Scientist: The target is a bacterial pseudouridine synthase, with the sequence: MSRLILLNKPYGVICQFSGEPGRPTLKDFVAVPGVYAAGRLDTDSEGLLLLTDDGGLQHRITDPRHKLPKTYVVQVEGEPDEAALARLRGGLDLGDFVTRPCEARCISEPDWLWPRDPPVRFRKSVPTSWVEIVLREGKNRQVRRMTAKAGFPTLRLIRVRIGDWSLGGLLPGQWRSEEIAMPAVAAGQRPGPPTGVGRRPRPAGPRGRRP

The starting minibinder is: MTYLERLKKAVEKFENTNEETFDLDSDELITDAFDFWLNVVDDDELRAIFYAAIVDLNDFIGKNLLGDPEAKKKLVDKFYSAIDKYEEKEEEKQ

Predicted structure:
Amino acid sequence: MSRLILLNKPYGVICQFSGEPGRPTLKDFVAVPGVYAAGRLDTDSEGLLLLTDDGGLQHRITDPRHKLPKTYVVQVEGEPDEAALARLRGGLDLGDFVTRPCEARCISEPDWLWPRDPPVRFRKSVPTSWVEIVLREGKNRQVRRMTAKAGFPTLRLIRVRIGDWSLGGLLPGQWRSEEIAMPAVAAGQRPGPPTGVGRRPRPAGPRGRRP
Amino acid sequence: MTYLERLKKAVEKFENTNEETFDLDSDELITDAFDFWLNVVDDDELRAIFYAAIVDLNDFIGKNLLGDPEAKKKLVDKFYSAIDKYEEKEEEKQ
């Protein structure tokens, strides 16, 4: 059985276990030995972060070939019309890649939403809207780059679901643990270490680097 | 510190960033630039200028351009130029 931690990551928390004094990190919220992030979430984003003690489970969650859907709820400046939503859905050329087709729709402000600390600050004379976006990829800062390209600055970004895992009723900083059944590895081949790099803590994100 | 002072400090830290501090320096700059843009900048021209710099910073981070010193210099100069323009317009409001 592999352990999975579902954390509601607060705004402003660095998605790693080490950092500089005065900056909150995952260590301040998840005091569970032997777990590490299965993916990442930007410091200025909120919501679902998965952690595990099992490299096989981490790989199943993070490998782009698995195409796990990720659901985001995004507060944007402005009022996207259907043409803007269609541009988000149809793929955007971000320069270094073209986004895959995705789901995007306007929604009402979620009634389950917790206040952000610190609060979102915006001009009262400029409307804001909420958009739900479902991606099957997750390049660095992708949702923010997509909404910017479509003309709607992101004010607040919350990941609410990865695959079949969701926040449920978790409030910011809270987490729960689940046991995940993995295929037996007792007698079979195991994945070899990645060629070229060793496993160690890294300054940012979950990618490997030296101690 | 004021929003402007935070932004200026974050630009200076980012200008001196390296592989070991890049993630923290870029997180600080993107956060402080958004806070300044959102809470301080009301002029439509300035909002466009600062937002363009923020978009370029998001792209810089997303493309992982730390290894391109000309890209970093261009981005840093864009933030300094935007700050200078803001300060000029604030003086004109006197």

All structures and binding outcomes here are computed by a model, not measured.

What happens on changing the binder's arginine 47 to tyrosine?

Colleague: It is predicted to improve binding greatly, and becomes the baseline. In helix 3, arginine forms a salt bridge with target Glu77 but sits near target Arg123, another positive charge. Tyrosine hydrogen-bonds to Glu77 and rests against both, probably keeping a polar link while relieving repulsion.

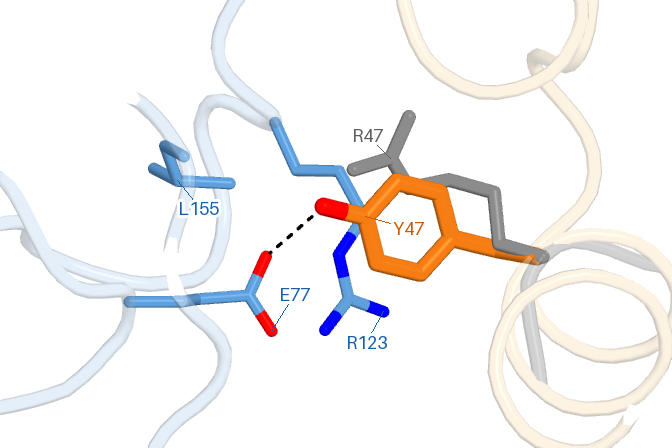
Arginine 47 (gray, overlaid on the new pose) to tyrosine (orange), with target Glu77, Arg123 and Leu155 in blue. Each close-up shows one of several predicted models, with close polar atoms joined by dashes; only those that persist from model to model count as bonds in the text.

Scientist: And aspartate 32 to serine, in helix 2?

Colleague: The modelled interaction gets weaker, so aspartate stays. Its salt bridge with target Arg23 disappears, and the short, neutral serine finds no lasting partner. Binder Asp35 also loses its hydrogen bond to target Tyr11.

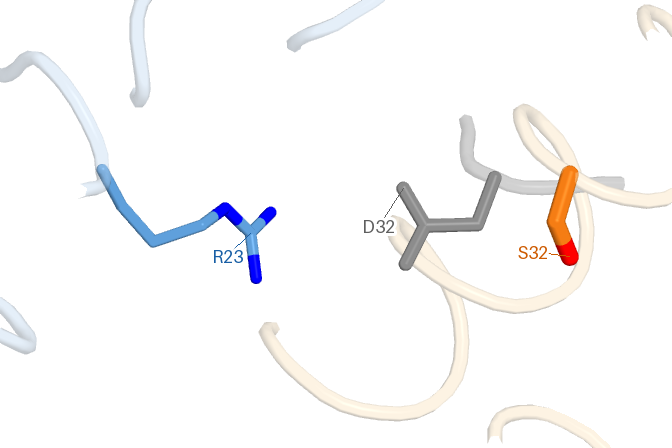
Aspartate 32 to serine, beside target Arg23.

Scientist: What about asparagine 39 to glutamine, further along that helix?

Colleague: This design is expected to be a much stronger binder and is the new baseline. Asparagine only grazes the target loop holding Pro118, Pro119 and Arg121. Glutamine hydrogen-bonds to Arg121 through both backbone and side chain, perhaps helped by its extra reach. Binder Val41 also settles against target Arg121 and Phe122.

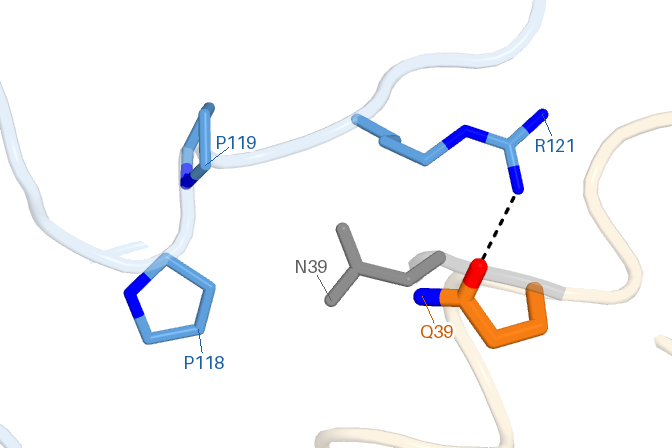
Asparagine 39 to glutamine, with target Pro118, Pro119 and Arg121.

Scientist: How does tyrosine 51 to phenylalanine fare?

Colleague: It is far inferior by the score, and tyrosine is kept. Either ring in helix 3 lies against target Pro153, while elsewhere binder Asp27 loses its hydrogen bond to the backbone of target Thr43. The hydroxyl seems to matter, though its local contacts don't show why.

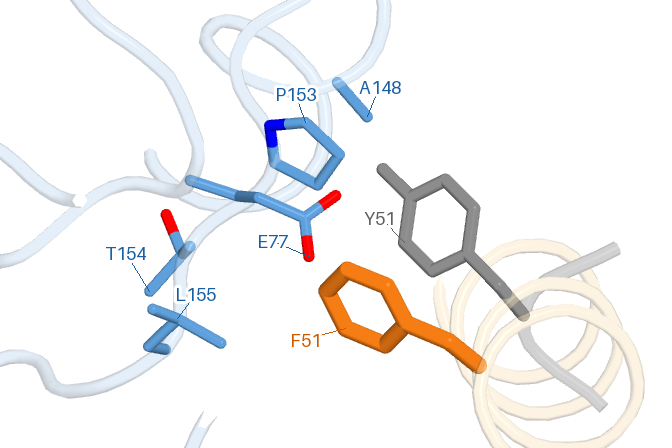
Tyrosine 51 to phenylalanine, near target Glu77, Pro153 and Leu155.

Scientist: Suppose we change isoleucine 30 to asparagine?

Colleague: That is predicted to impair binding severely, so the baseline holds. Isoleucine, in helix 2, leans on target Arg141; with asparagine, the binder cannot be placed reliably. A polar amide may be costly here if it sheds water without finding hydrogen-bond partners.

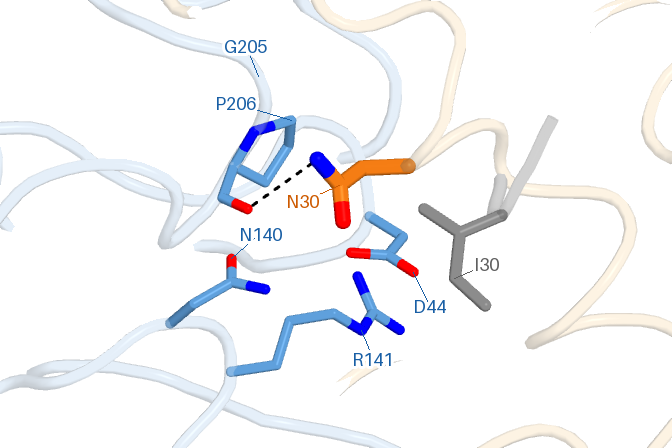
Isoleucine 30 to asparagine, with target Asp44, Asn140 and Arg141.

Scientist: What of the binder's aspartate 44 to tryptophan, in helix 3?

Colleague: The design is predicted to bind much worse and is set aside. The salt bridge to target Arg123 goes, and the bulky indole makes no stable contact in return. Binder Leu38 also loses touch with target Val120.

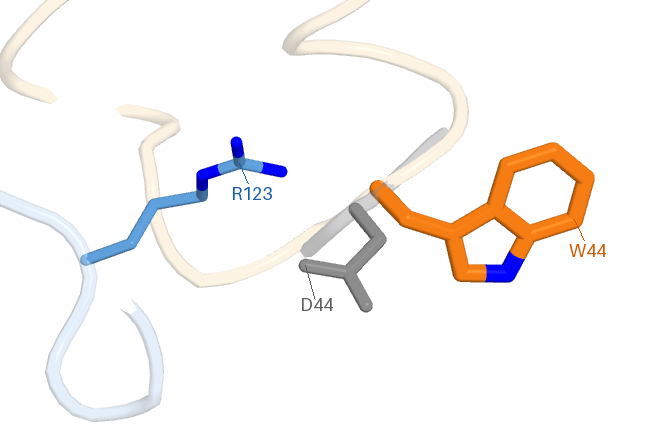
Binder aspartate 44 to tryptophan, beside target Arg123.

Scientist: And the same aspartate 44 to tyrosine?

Colleague: Predicted binding is about the same, so aspartate remains. Tyrosine also gives up the salt bridge, but it lies against target Arg123. That suggests packing can substitute for charge pairing here, whereas tryptophan supplies neither.

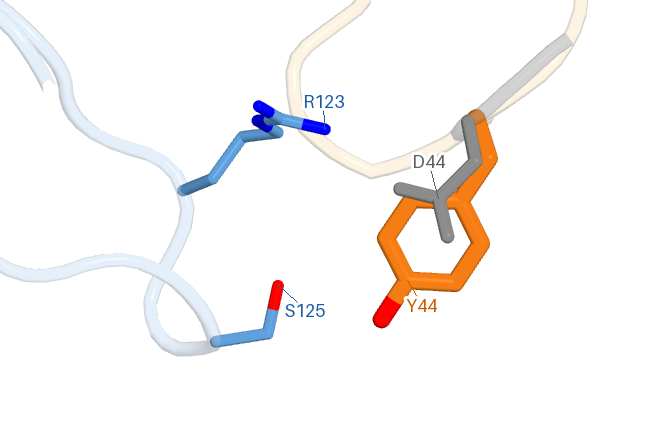
Binder aspartate 44 to tyrosine, with target Arg123 and Ser125.

Scientist: What does lysine 63 to asparagine do?

Colleague: The modelled interaction hardly changes, and the baseline keeps lysine. Both residues touch target Asp96 from helix 3. Asparagine swaps a like-charge approach to target Arg145 for a hydrogen bond, which looks favorable, so the contacts leave the lack of gain unexplained.

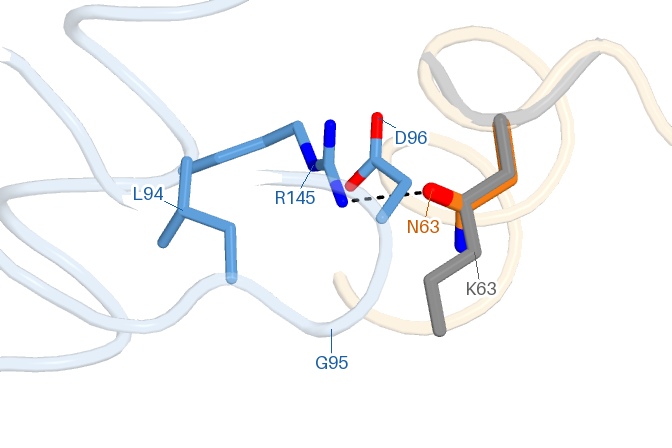
Lysine 63 to asparagine, near target Asp96 and Arg145.

Scientist: Next door, how about glycine 62 to arginine?

Colleague: A far weaker binder is expected, so glycine stays. It sits just within reach of target Asp96, Asn140 and Arg145, and the arginine design has no dependable pose. A long, positive side chain may crowd this spot and repel Arg145.

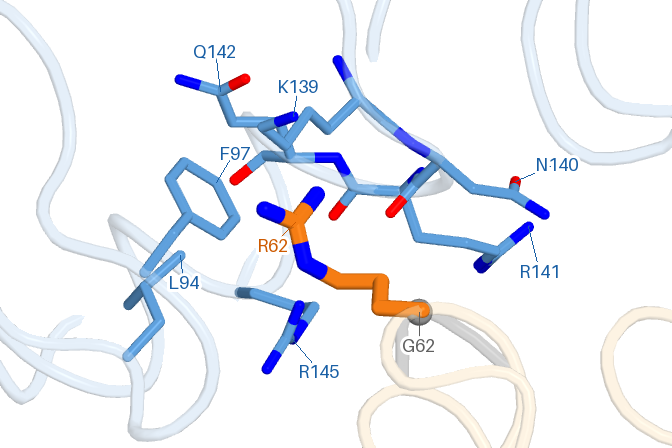
Glycine 62 to arginine, overlaid on the baseline pose, with target Asn140, Arg141 and Arg145.

Scientist: And valine 55 to lysine, also in helix 3?

Colleague: This replacement is predicted to impair binding sharply and is dropped. Valine only brushes target Ala148, yet with lysine the binder's placement becomes uncertain. Possibly a long, charged residue cannot fit where a compact, nonpolar one does.

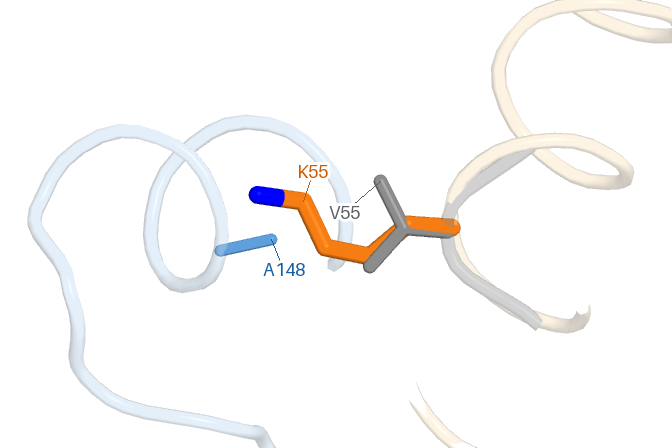
Valine 55 to lysine, overlaid on the baseline pose, beside target Ala148.

Scientist: What comes of valine 41 to methionine?

Colleague: The modelled interaction gets much weaker, and valine is retained. From a binder loop, it nestles against target Arg121, Phe122 and Arg123. Methionine yields no trustworthy pose despite also being hydrophobic, so valine's short, branched shape probably matters.

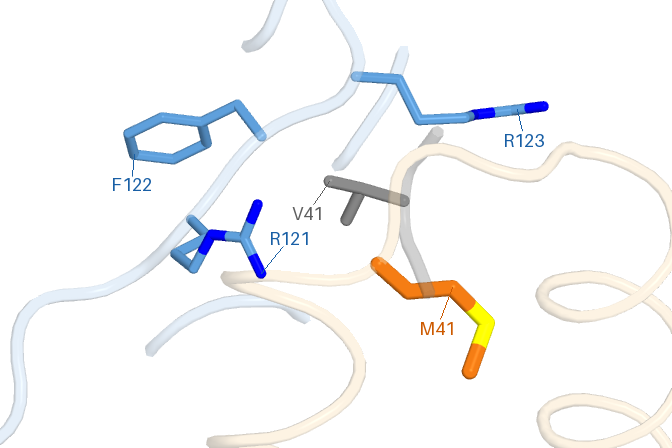
Valine 41 to methionine, overlaid on the baseline pose, with target Arg121, Phe122 and Arg123.

Scientist: How does glycine 62 to alanine compare with the baseline?

Colleague: It is predicted to bind far worse and is not kept. The added methyl meets target Arg145, but the binder shifts. Its Leu38 and Ile61 come away from target Val120 and Arg141 respectively, and its Asp27 loses the bond to target Thr43's backbone. Even a methyl appears too large here.

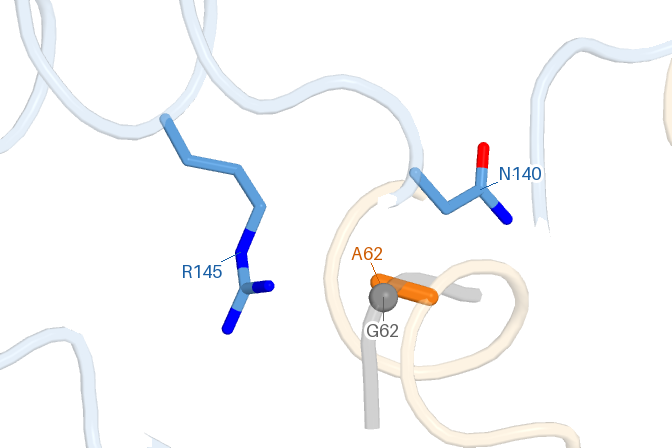
Glycine 62 to alanine, near target Asn140 and Arg145.

Scientist: Back in helix 2, what about phenylalanine 34 to aspartate?

Colleague: That design is inferior by the score, so phenylalanine stays. A ring resting on target Leu155 gives way to a negative charge near target Asp44, likely trading hydrophobic contact for repulsion. Binder Thr31 also parts from target Thr43 and Asp44.

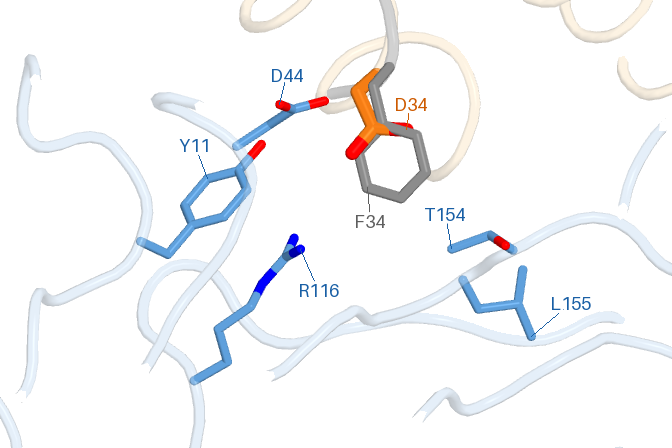
Phenylalanine 34 to aspartate, with target Tyr11, Asp44 and Leu155.

Scientist: And glycine 62 to glutamine?

Colleague: It is expected to be a much weaker binder, leaving the baseline as it is. Glycine's light contacts give way to an unreliable pose. Since glutamine is neutral, lack of room explains the replacements at this position better than charge does.

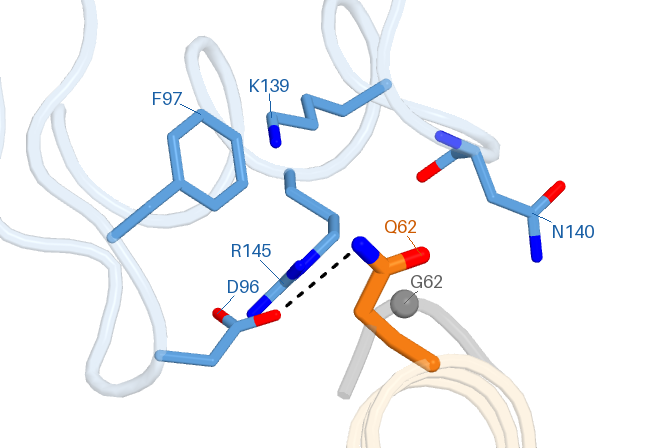
Glycine 62 to glutamine, near target Asp96, Asn140 and Arg145.

Scientist: What follows from aspartate 27 to isoleucine?

Colleague: It is predicted to impair binding heavily, and aspartate is kept. This helix 2 residue hydrogen-bonds to the side chain and backbone of target Thr43, despite the target's nearby Asp42 and Asp44. Isoleucine's side chain cannot make those bonds, and no convincing pose emerges. They seem to outweigh the repulsion.

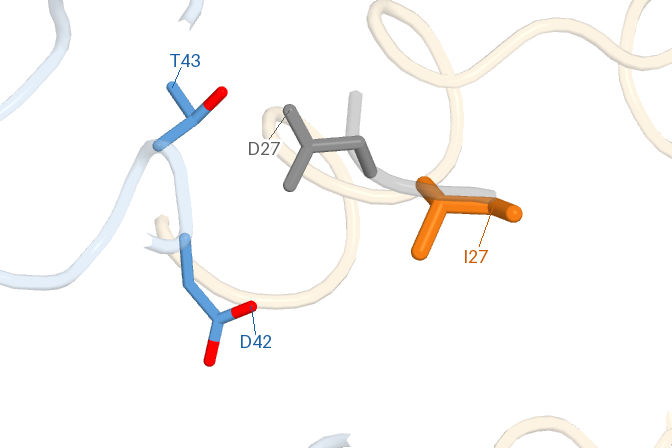
Aspartate 27 to isoleucine, overlaid on the baseline pose, with target Asp42 and Thr43.

Scientist: How about aspartate 32 to glutamate?

Colleague: The design is predicted to bind worse and is not carried forward. Glutamate keeps the charge yet, like serine, loses the salt bridge to target Arg23. Binder Asp25 and Glu28 also end up near the like-charged target Glu20. Length apparently counts along with charge.

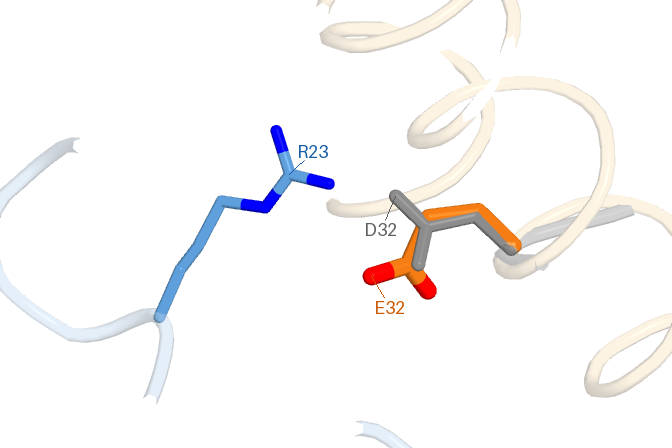
Aspartate 32 to glutamate, beside target Arg23.

Scientist: What happens with isoleucine 30 to alanine?

Colleague: The modelled interaction gets stronger, making this the baseline. Alanine only skims target Asp44 and Arg141, where isoleucine presses on Arg141, and binder Ile61 gains contact with target Asn140. A small, nonpolar residue may let the binder seat better, without the burial cost suspected for asparagine.

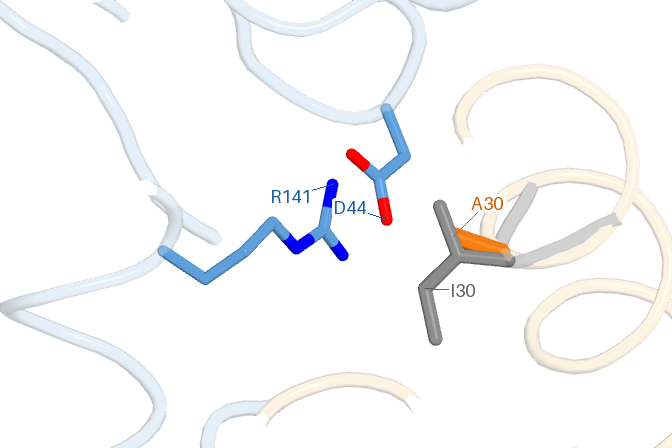
Isoleucine 30 to alanine, with target Asp44 and Arg141.

Scientist: And aspartate 23 to glutamine, in helix 2?

Colleague: The two designs are about level by the score, so aspartate stays. A salt bridge with target Arg202 is exchanged for packing against target Arg40, and the changes may offset each other.

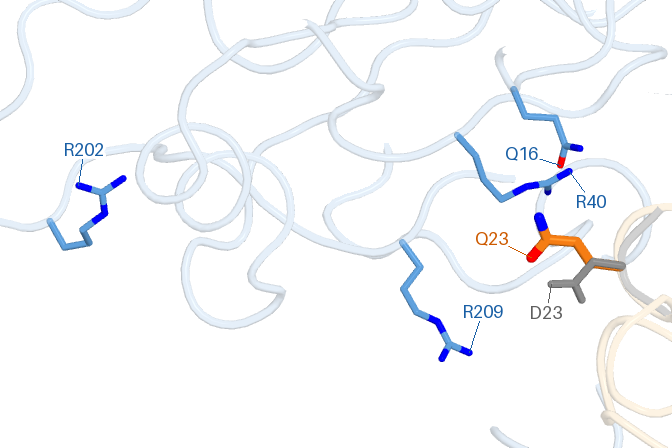
Aspartate 23 to glutamine, near target Arg40 and Arg202.

Scientist: Which design ranks highest overall?

Colleague: The one combining arginine 47 to tyrosine, asparagine 39 to glutamine and isoleucine 30 to alanine. It has a confidently modelled interface and is predicted to bind far better than the start. Its sequence is: MTYLERLKKAVEKFENTNEETFDLDSDELATDAFDFWLQVVDDDELYAIFYAAIVDLNDFIGKNLLGDPEAKKKLVDKFYSAIDKYEEKEEEKQ

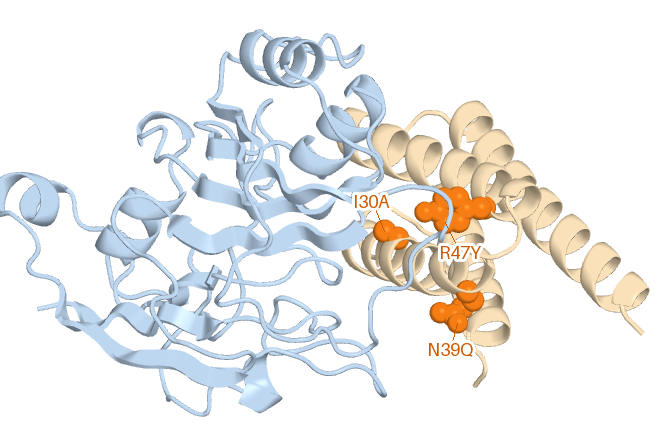
The whole final complex, with the target pale blue, the binder pale orange and the side chains that differ from the start as orange spheres.

Scientist: So what does this target want from a binder?

Colleague: The site is rich in arginines, and the predictions favor meeting them with well-placed acids or snug neutral residues. Binder Asp32 pairs with target Arg23, and the compact binder Val41 fits the target's Arg121 to Arg123 loop. Target Arg123 accepts aspartate or tyrosine at binder position 44, and prefers tyrosine to arginine at 47. Glutamine is favored at binder position 39, although its hydrogen bonds are not evident in the final model, where binder Leu38 and Asp42 engage target Arg121.

Elsewhere, the predictions favor binder Asp27 bonding to target Thr43, and the binder's aromatic Phe34 and Tyr51 covering target Leu155 and Pro153. Close approaches suit small binder residues: alanine at 30, valine at 55 and glycine at 62. What the predictions suggest avoiding is a side chain at 62, a polar amide at 30, charge at 34 or 55, and tryptophan at 44. Even conservative replacements, such as lengthening binder Asp32 or removing Tyr51's hydroxyl, are predicted to impair binding.